Designing an antibody Fv against a cupin domain surface

A surface that mixes charged side chains with exposed nonpolar ones poses a double problem: a binder must cover the nonpolar groups while finding partners for any charges it takes out of water. The target here, an (S)-ureidoglycine aminohydrolase cupin domain-containing protein from Alphaproteobacteria, presented such a surface. All structures and outcomes were computed, so each verdict reflected a prediction rather than an experiment.

Target sequence: MTTIYSNVKDDAGRIKAAVAENGAQSYRRMVWEDQGNSDTAVKAAVWIAEPGVYPYPARALEETFVVMEGEADCRIGEGEKRRIGPGTIVVVPKGATAWLEVLTSFRKFAMVVPKP

Starting Fv: VH: EVQLQQSGPELVQPGASVKISCKTSGYDFTDYYIHWVKQSHGKSLEWIGGIYAGTGDTSYKQSFKDKATLTVDKSSSTAYMELNSLTSEDSAVYYCATFNFRYWGQGTLVTVSA VL: DILLTQSPAILSVSPGERVSFSCRASQSINDFLHWFQQRINGSPRLLIEYASSLESGIPSRFSGSGSGTDFTLTINSVESEDIADYYCQQVDSLPWTFGSGTKLEIK

Co-folded model of the target and the binder:
Amino acid sequence: MTTIYSNVKDDAGRIKAAVAENGAQSYRRMVWEDQGNSDTAVKAAVWIAEPGVYPYPARALEETFVVMEGEADCRIGEGEKRRIGPGTIVVVPKGATAWLEVLTSFRKFAMVVPKP
Amino acid sequence: EVQLQQSGPELVQPGASVKISCKTSGYDFTDYYIHWVKQSHGKSLEWIGGIYAGTGDTSYKQSFKDKATLTVDKSSSTAYMELNSLTSEDSAVYYCATFNFRYWGQGTLVTVSA
Amino acid sequence: DILLTQSPAILSVSPGERVSFSCRASQSINDFLHWFQQRINGSPRLLIEYASSLESGIPSRFSGSGSGTDFTLTINSVESEDIADYYCQQVDSLPWTFGSGTKLEIK
Repeated sequence: MTTIYSNVKDDAGRIKAAVAENGAQSYRRMVWEDQGNSDTAVKAAVWIAEPGVYPYPARALEETFVVMEGEADCRIGEGEKRRIGPGTIVVVPKGATAWLEVLTSFRKFAMVVPKP
Repeated sequence: EVQLQQSGPELVQPGASVKISCKTSGYDFTDYYIHWVKQSHGKSLEWIGGIYAGTGDTSYKQSFKDKATLTVDKSSSTAYMELNSLTSEDSAVYYCATFNFRYWGQGTLVTVSA
Repeated sequence: DILLTQSPAILSVSPGERVSFSCRASQSINDFLHWFQQRINGSPRLLIEYASSLESGIPSRFSGSGSGTDFTLTINSVESEDIADYYCQQVDSLPWTFGSGTKLEIK
């Protein structure tokens, strides 16, 4: 770990992430990543997106995120669609897919913690 | 379960138009894009365009902008693709797909007779 | 448009052998690559999404690897039901594009 303090609005060093079905580009900014195997590393990142539909693959690990800016509709696996906005915390179980329709410019902080 | 059922084969003359349907079931139709893909005999797959069923917003590969028109009918959960001014180069199997290409229809053969 | 080059065009192997399919992108697409199987007279079937994520219901003998420009689909022990054409697809930027395909034949 090399960074203890990071502002969620800091975009320096962001890299391209998933592209929405309408072609909108999202970005990820890595906040922290443990040294070690990728299966055992704790990772934290800010995800930044413009409006669009962003399907996610099945999560290899449990992901927890909090919405910092903007609004989206979210479905985890086959669950109910839910509007999410600033302050909403979502836990995506290991193995679940996620569906996200971003409605406004959007920013979330996400953390992945491996479990035994 | 998600299902996409396409309309049957079409045999058409050059210069005509054809409209292919893709009836969906098993999911909320308005939440997902419907993509259309061309596969000519012995050739690879080519993305034609996509339509967001919730809004009708479309995007097209540039080469298909004047060839294909994508529409949806929300009341029947059905997507349509119309191909105009058909030539022998349009003879192909056409697929619809949804959930970012996770689910596909069975394909519709279009044959443009010389 | 992003060009995906698949090689070789045809792979001929014996049952039980390990086989690898290559897909090369004309520019970096990170891990935004999907793999599809298409059996004769069938529709494309999603095998792998985002380079390495195995789709639910796909046998574990299938795996994917790679990032950037070079990607590999692997079948660790080929079975007769695996006779098919295999395609890669990039989902990095519009227009979405597919590779030319690799035909798998079983001897």

Numbering is sequential along each chain. Binder residues carry the prefix VH or VL, and unprefixed residues belong to the target.

In the starting model, VH Asp31 formed salt bridges with Arg75 and Lys81 and joined VH Tyr32 against Trp99. VH His35 hydrogen-bonded to Glu21, and VH Tyr52 to Glu101, while VL aromatic rings covered Ala17, Ala18, Val19 and Pro57. Each candidate was built from and compared with the reference, meaning the best design so far, initially this Fv.

1. VH Y33F and Y52H with VL Y50S and D92P gave a predicted loss. In the reference, VH Tyr33 lay against Glu21, Asn22 and Val53, VH Tyr52 bonded to Glu101, and VL Tyr50 covered Pro57. The candidate could not be placed reliably on the target. Removing three tyrosines may have cost both packing and hydrogen bonding.

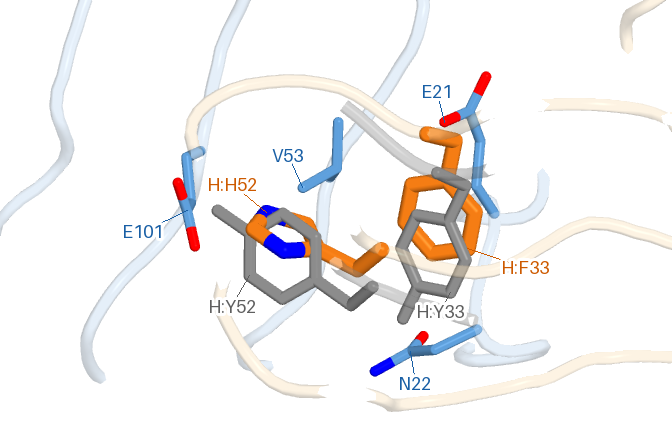
VH Y33F and Y52H are shown with old side chains in gray, new ones in orange, and target Glu21, Asn22, Val53 and Glu101 in blue. Throughout, dashed lines are the polar contacts of just the one model drawn; some don't hold up in repeat predictions, and the text doesn't count them.

2. VH D31G with VL S53D, D92G and L94F ranked far lower. No dependable binding geometry emerged. Glycine could not reproduce the salt bridges from VH Asp31 to Arg75 and Lys81, a plausible cause, although the replacement of VL Leu94 beside Gly23 could also have mattered.

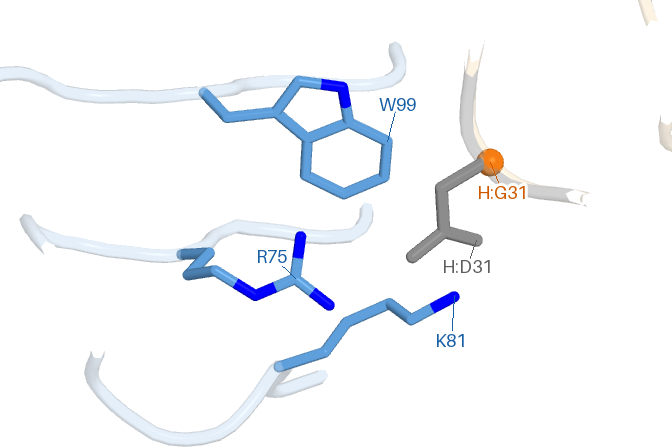
VH D31G is shown near Arg75, Lys81 and Trp99, overlaid on the reference pose.

3. VH Y33P with VL S53L was predicted to be strongly deleterious. The model left the candidate's position unresolved. VL Ser53 had only grazed Pro57, so suspicion fell on the proline, which removed a ring contacting Glu21, Asn22 and Val53 and restricted the backbone of CDR-H1.

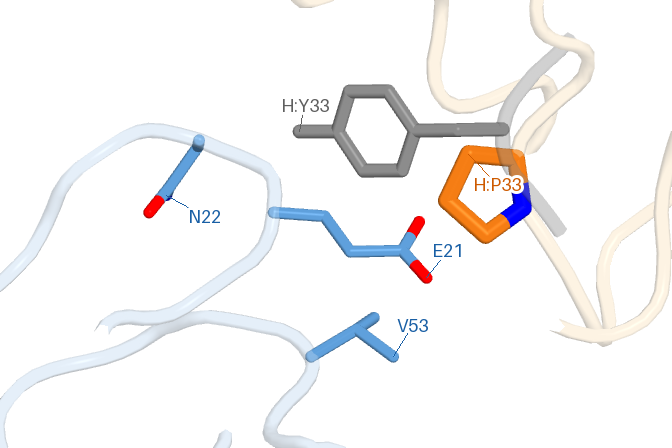
VH Y33P is shown beside Glu21, Asn22 and Val53.

4. A large predicted loss followed VH Y32Q, Y33F and Y52D with VL V91T. No credible complex was obtained. The rings that had met Trp99 and Glu101 were gone, and aspartate at VH 52 may have repelled Glu101, to which tyrosine had hydrogen-bonded.

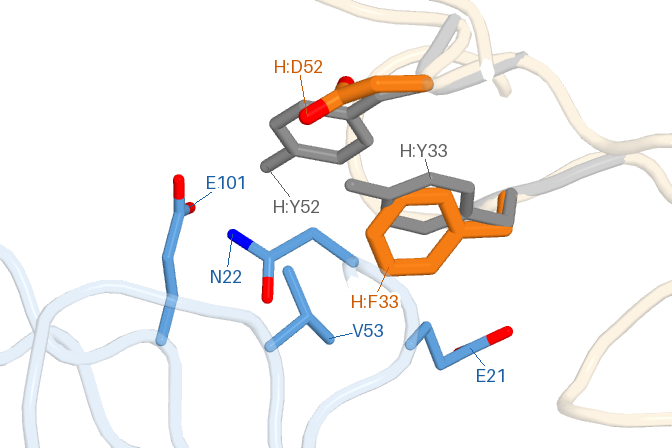
VH Y33F and Y52D are overlaid on the reference pose near Glu21, Asn22, Val53 and Glu101.

5. VH F99L, N100L and F101W with VL S53T gave a predicted gain, and this candidate became the reference. In CDR-H3, VH Asn100 had touched Pro55 alone, whereas leucine also reached Glu21. A nonpolar side chain probably suited the proline ring and the glutamate's methylene groups. The other three new residues made no persistent target contact, though indirect contributions remained possible, and VL Glu49 lost its packing against Pro57.

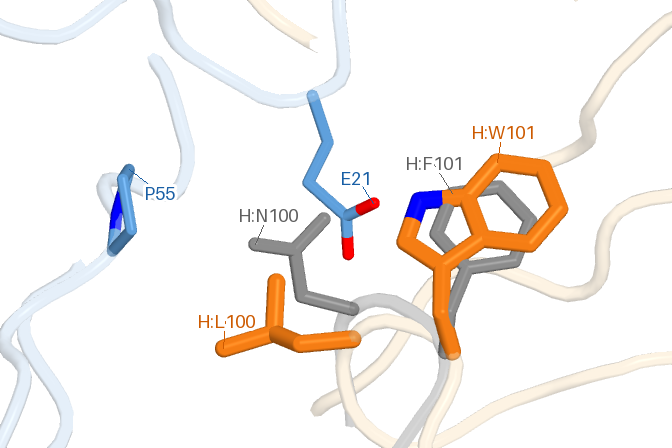
VH N100L and F101W are shown with Glu21 and Pro55.

6. VH D28T, G56D and W101F with VL N30D ranked lower. VH Asp28 had formed a salt bridge with Arg75 in the reference, and threonine merely brushed that residue. VL Asp30 scarcely reached Lys16, like the asparagine before it. VL Asp92 gained a bridge to Lys16 and VL Glu49 returned to Pro57, so the contacts gave no clear explanation.

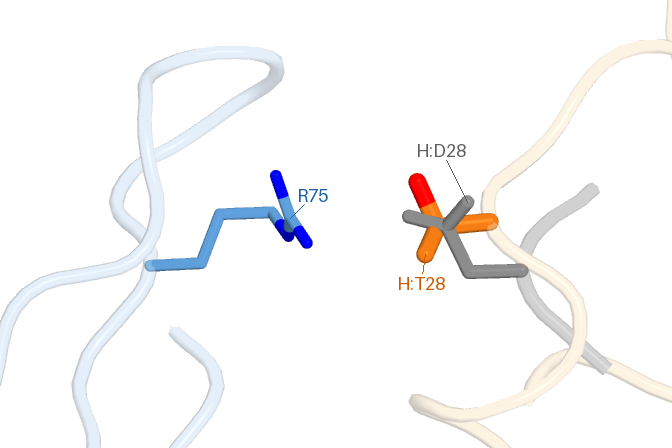
VH D28T is shown beside Arg75.

7. VH D31N with VL E49D was computed to be highly unfavorable. The candidate had no trustworthy pose. Asparagine kept the size of VH Asp31 but lacked the charge that paired with Arg75 and Lys81. Since the framework residue VL Glu49 had hardly touched Pro57, the missing charge was the likelier cause.

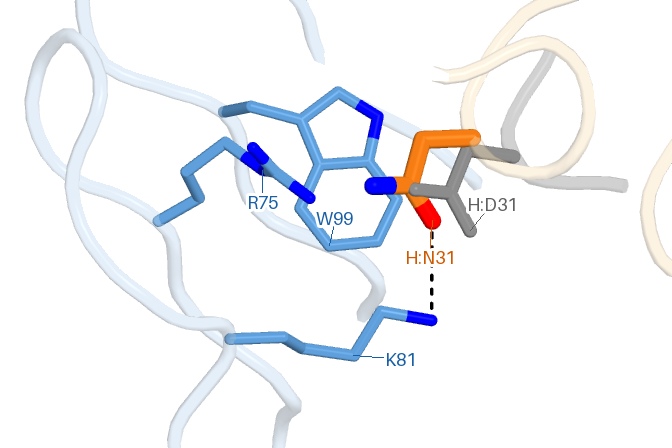
VH D31N is shown with Arg75, Lys81 and Trp99.

8. VH W101F with VL W96F produced a large predicted loss. Its placement on the target was uncertain. VL Trp96 had rested on Val19 and Glu21, which a smaller ring might have failed to span. Earlier designs had held a defined pose with VH Phe101, which also pointed toward the VL edit.

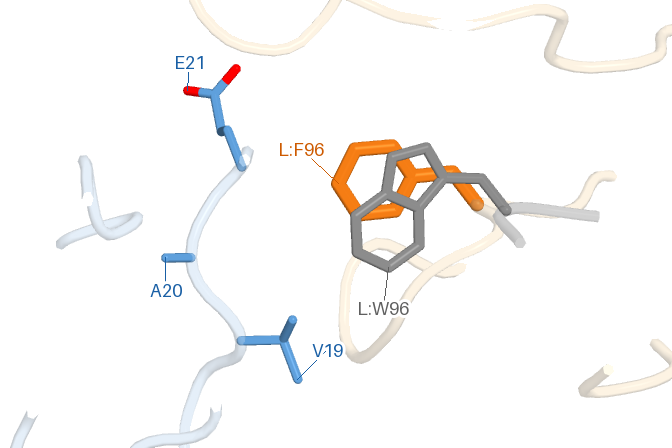
VL W96F is shown near Val19, Ala20 and Glu21.

9. VH D28Q with VL Y50D ranked far lower. The first edit removed a charge paired with Arg75, and the second put a carboxylate where a ring had covered Pro55 and Pro57. Prolines offer an acid no hydrogen-bond donor, so this looked a poor match, but there was no reliable structure to confirm it.

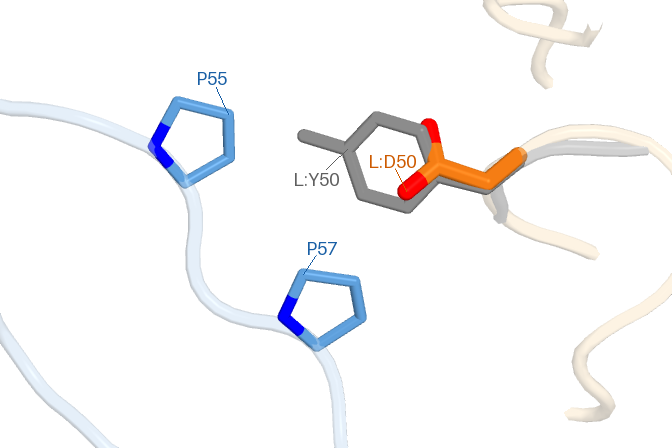
VL Y50D is overlaid on the reference pose beside Pro55 and Pro57.

10. VL F32L and Y50Q were together predicted to be beneficial, and both entered the reference. VL Leu32 contacted Ala18 and Val19, where phenylalanine had met Ala17 and Ala18. VL Gln50 kept Pro57 but gave up Pro55, while VL Glu49 and VL Thr53 also settled against Pro57. Compared with the aspartate of candidate 9, a neutral side chain seemed easier to accommodate here.

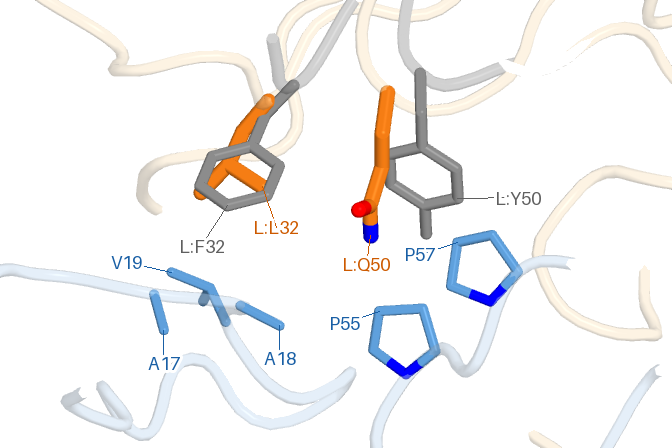
VL F32L and Y50Q are shown with Ala17, Ala18, Val19, Pro55 and Pro57.

11. VH D28T and Y32L with VL N30D and Q50Y ranked higher and became the reference. The Fv shifted on the target. VL Asp30 formed a salt bridge with Lys16, and the restored VL Tyr50 lay on Ala18 and hydrogen-bonded to the Val19 backbone. VH Leu99 and VH Leu100 gained backbone hydrogen bonds to Glu21, the former also reaching Pro55. In exchange, VH Thr28 touched Arg75 without a salt bridge, VH Leu32 left Trp99, VL Leu32 left Ala18, and VL packing on Pro57 was lost. VH D28T and VL N30D had also appeared in the lower-ranked candidate 6, suggesting that their value depended on the pose and the accompanying residues.

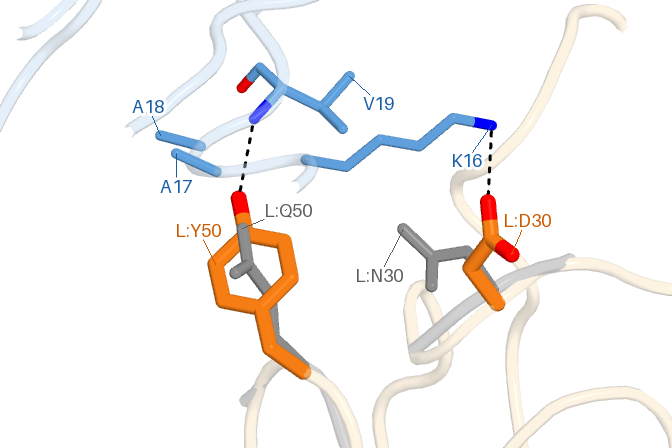
VL Q50Y and N30D are shown near Lys16, Ala17, Ala18 and Val19, with the earlier binder overlaid on the candidate's pose.

12. VH D31E with VL D30L, L32T and D92G was computed to be strongly unfavorable. VH Glu31 preserved the bridges to Arg75 and Lys81, although VH Thr28 lost its packing on Arg75. The greater damage appeared to lie in VL, where both salt bridges to Lys16 disappeared and threonine failed to replace leucine against Lys16 and Val19.

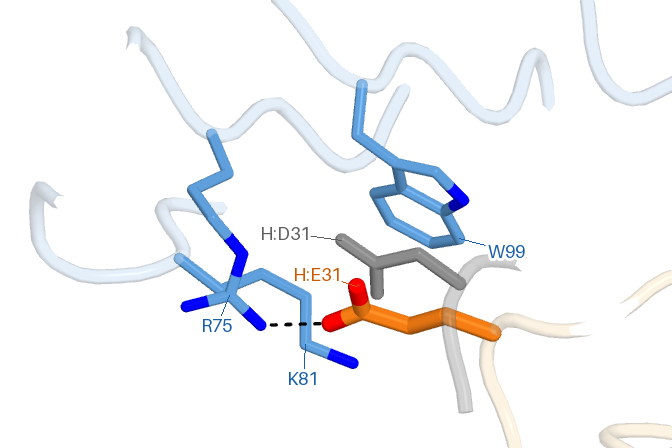
VH D31E is shown with Arg75, Lys81 and Trp99.

13. VH D31E and L100A with VL L32S and Y50W brought a large predicted loss. Glutamate again kept both bridges. VH Ala100 retained its backbone bond but no longer packed against Glu21 or Pro55, VL Ser32 made no lasting contact, and VL Trp50 covered Ala18 without bonding to Val19. The two smaller side chains probably left the interface underfilled.

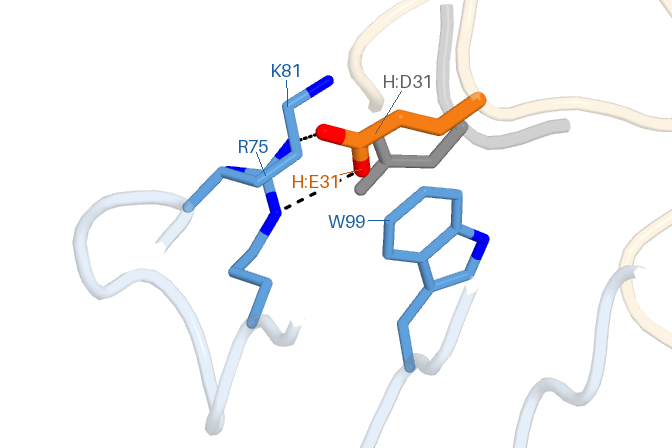
Arg75, Lys81 and Trp99 are drawn around VH D31E.

14. VH D31T and Y33H with VL D30T and Y50F ranked far below the reference. The prediction settled on no clear arrangement. The edits removed acids facing Arg75, Lys81 and Lys16, altered the ring on Glu21 and Asn22, and deleted the hydroxyl that presumably bonded to Val19. Any of these could have contributed.

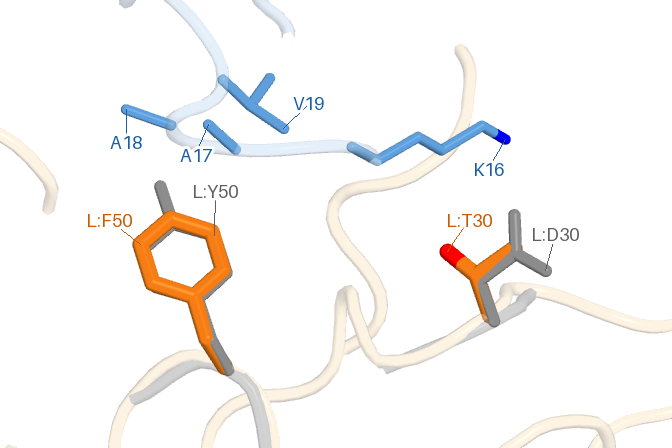
VL Y50F and D30T are overlaid on the reference pose near Lys16, Ala17, Ala18 and Val19.

15. VH T28N, D31G and Y33E with VL L94W was predicted to be severely deleterious. No new contacts could be assigned with confidence. Besides losing the VH Asp31 bridges, the candidate probably brought an acid close to Glu21. It also added bulk where VL Leu94 had only skimmed Asn22.

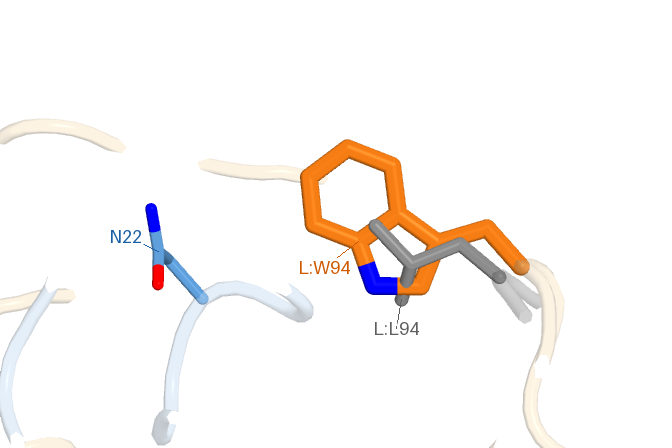
VL L94W is overlaid on the reference pose beside Asn22.

16. VH Y27D and L100Q gave a large predicted loss. VH Tyr27 had leaned on Trp99, and VH Leu100 on Glu21 and Pro55. Both replacements were more polar and probably less suited to that packing, though the modelled complex was too uncertain to show it.

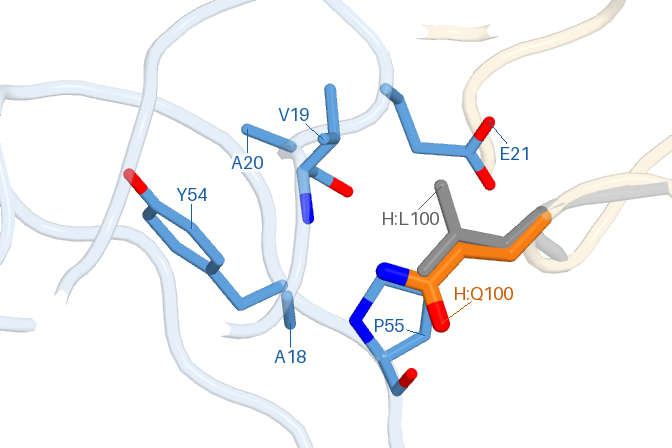
VH L100Q is overlaid on the reference pose with Ala18, Val19, Ala20, Glu21, Tyr54 and Pro55.

17. VH T28N, D31E, L99G and L100N ranked far lower. In a shifted pose, VH Glu31 kept Arg75 but lost Lys81. Both edited CDR-H3 positions gave up Pro55 and their backbone bonds to Glu21, which also lost its bond to VH His35. The leucines may have helped hold the loop's backbone against Glu21.

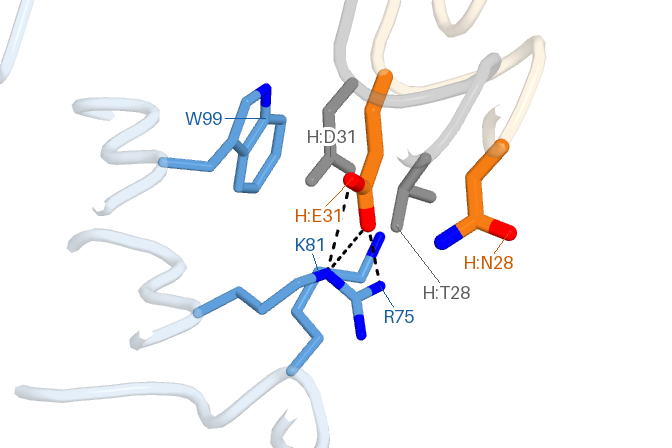
VH D31E and T28N are shown with Arg75, Lys81 and Trp99.

18. VH D31N, Y52I and L99I with VL Y50V was computed to be highly unfavorable. The Fv moved, and VH Asn31 lay against Glu101, without the former salt bridges. VH Ile52 lost Val53 and Glu101, VH Ile99 turned from Glu21 and Pro55 to Trp99, and VL Val50 met Pro57 in place of Ala18 and Val19. The new packing apparently could not repay the lost polar bonds.

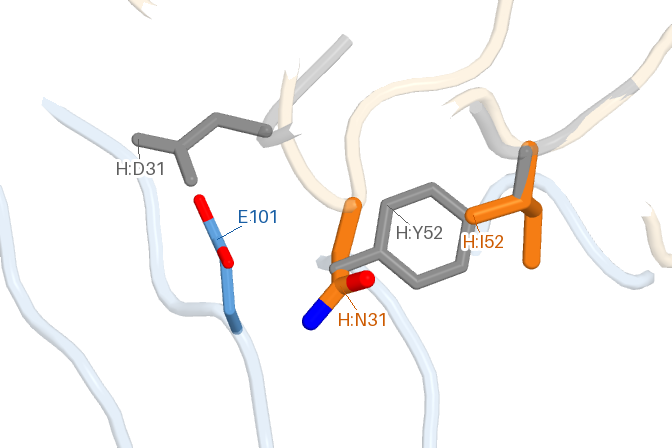
VH D31N and Y52I are shown near Glu101, with the earlier binder overlaid on the candidate's pose.

The best design was candidate 11, which ranked far higher than the start and had a confidently predicted interface. It carried VH D28T, Y32L, F99L, N100L and F101W, with VL N30D, F32L and S53T.

Final Fv: VH: EVQLQQSGPELVQPGASVKISCKTSGYTFTDLYIHWVKQSHGKSLEWIGGIYAGTGDTSYKQSFKDKATLTVDKSSSTAYMELNSLTSEDSAVYYCATLLWRYWGQGTLVTVSA VL: DILLTQSPAILSVSPGERVSFSCRASQSIDDLLHWFQQRINGSPRLLIEYASTLESGIPSRFSGSGSGTDFTLTINSVESEDIADYYCQQVDSLPWTFGSGTKLEIK

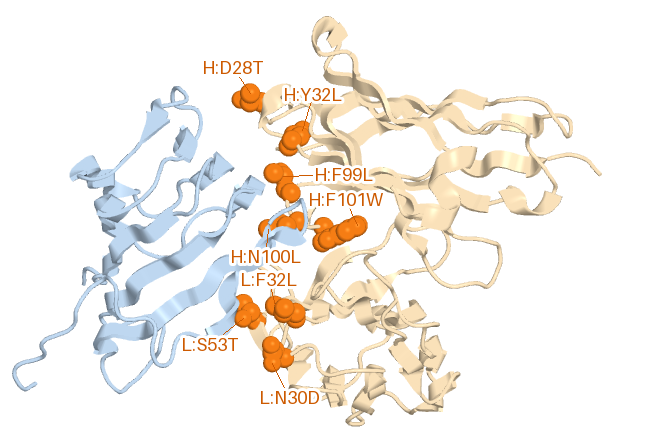
The final complex is shown with the target in pale blue, the binder in pale orange, and side chains that differ from the start as orange spheres.

Because every candidate combined edits, preferences at single positions remained inferences. The predictions favored acids opposite the target's basic residues: VH Asp31 for Arg75 and Lys81, and VL Asp30 and VL Asp92 for Lys16. For the target's acids they favored hydrogen bonds, with VH His35 and the backbone of VH Leu99 and VH Leu100 meeting Glu21, and VH Tyr52 meeting Glu101.

Around these polar pairs, they favored substantial nonpolar side chains: the two CDR-H3 leucines on Pro55, VH Tyr27 on Trp99, VH Tyr33 on Glu21 and Asn22, and VL Leu32 and VL Trp96 on Val19. In the final pose, VL Tyr50 supplied both packing and a bond to the target backbone. The changes to avoid, on this evidence, were replacing VH Asp31 or VH Tyr33, stripping the acids from around Lys16, shrinking the contacting leucines or making them polar, and putting carboxylates beside the target's prolines or glutamates.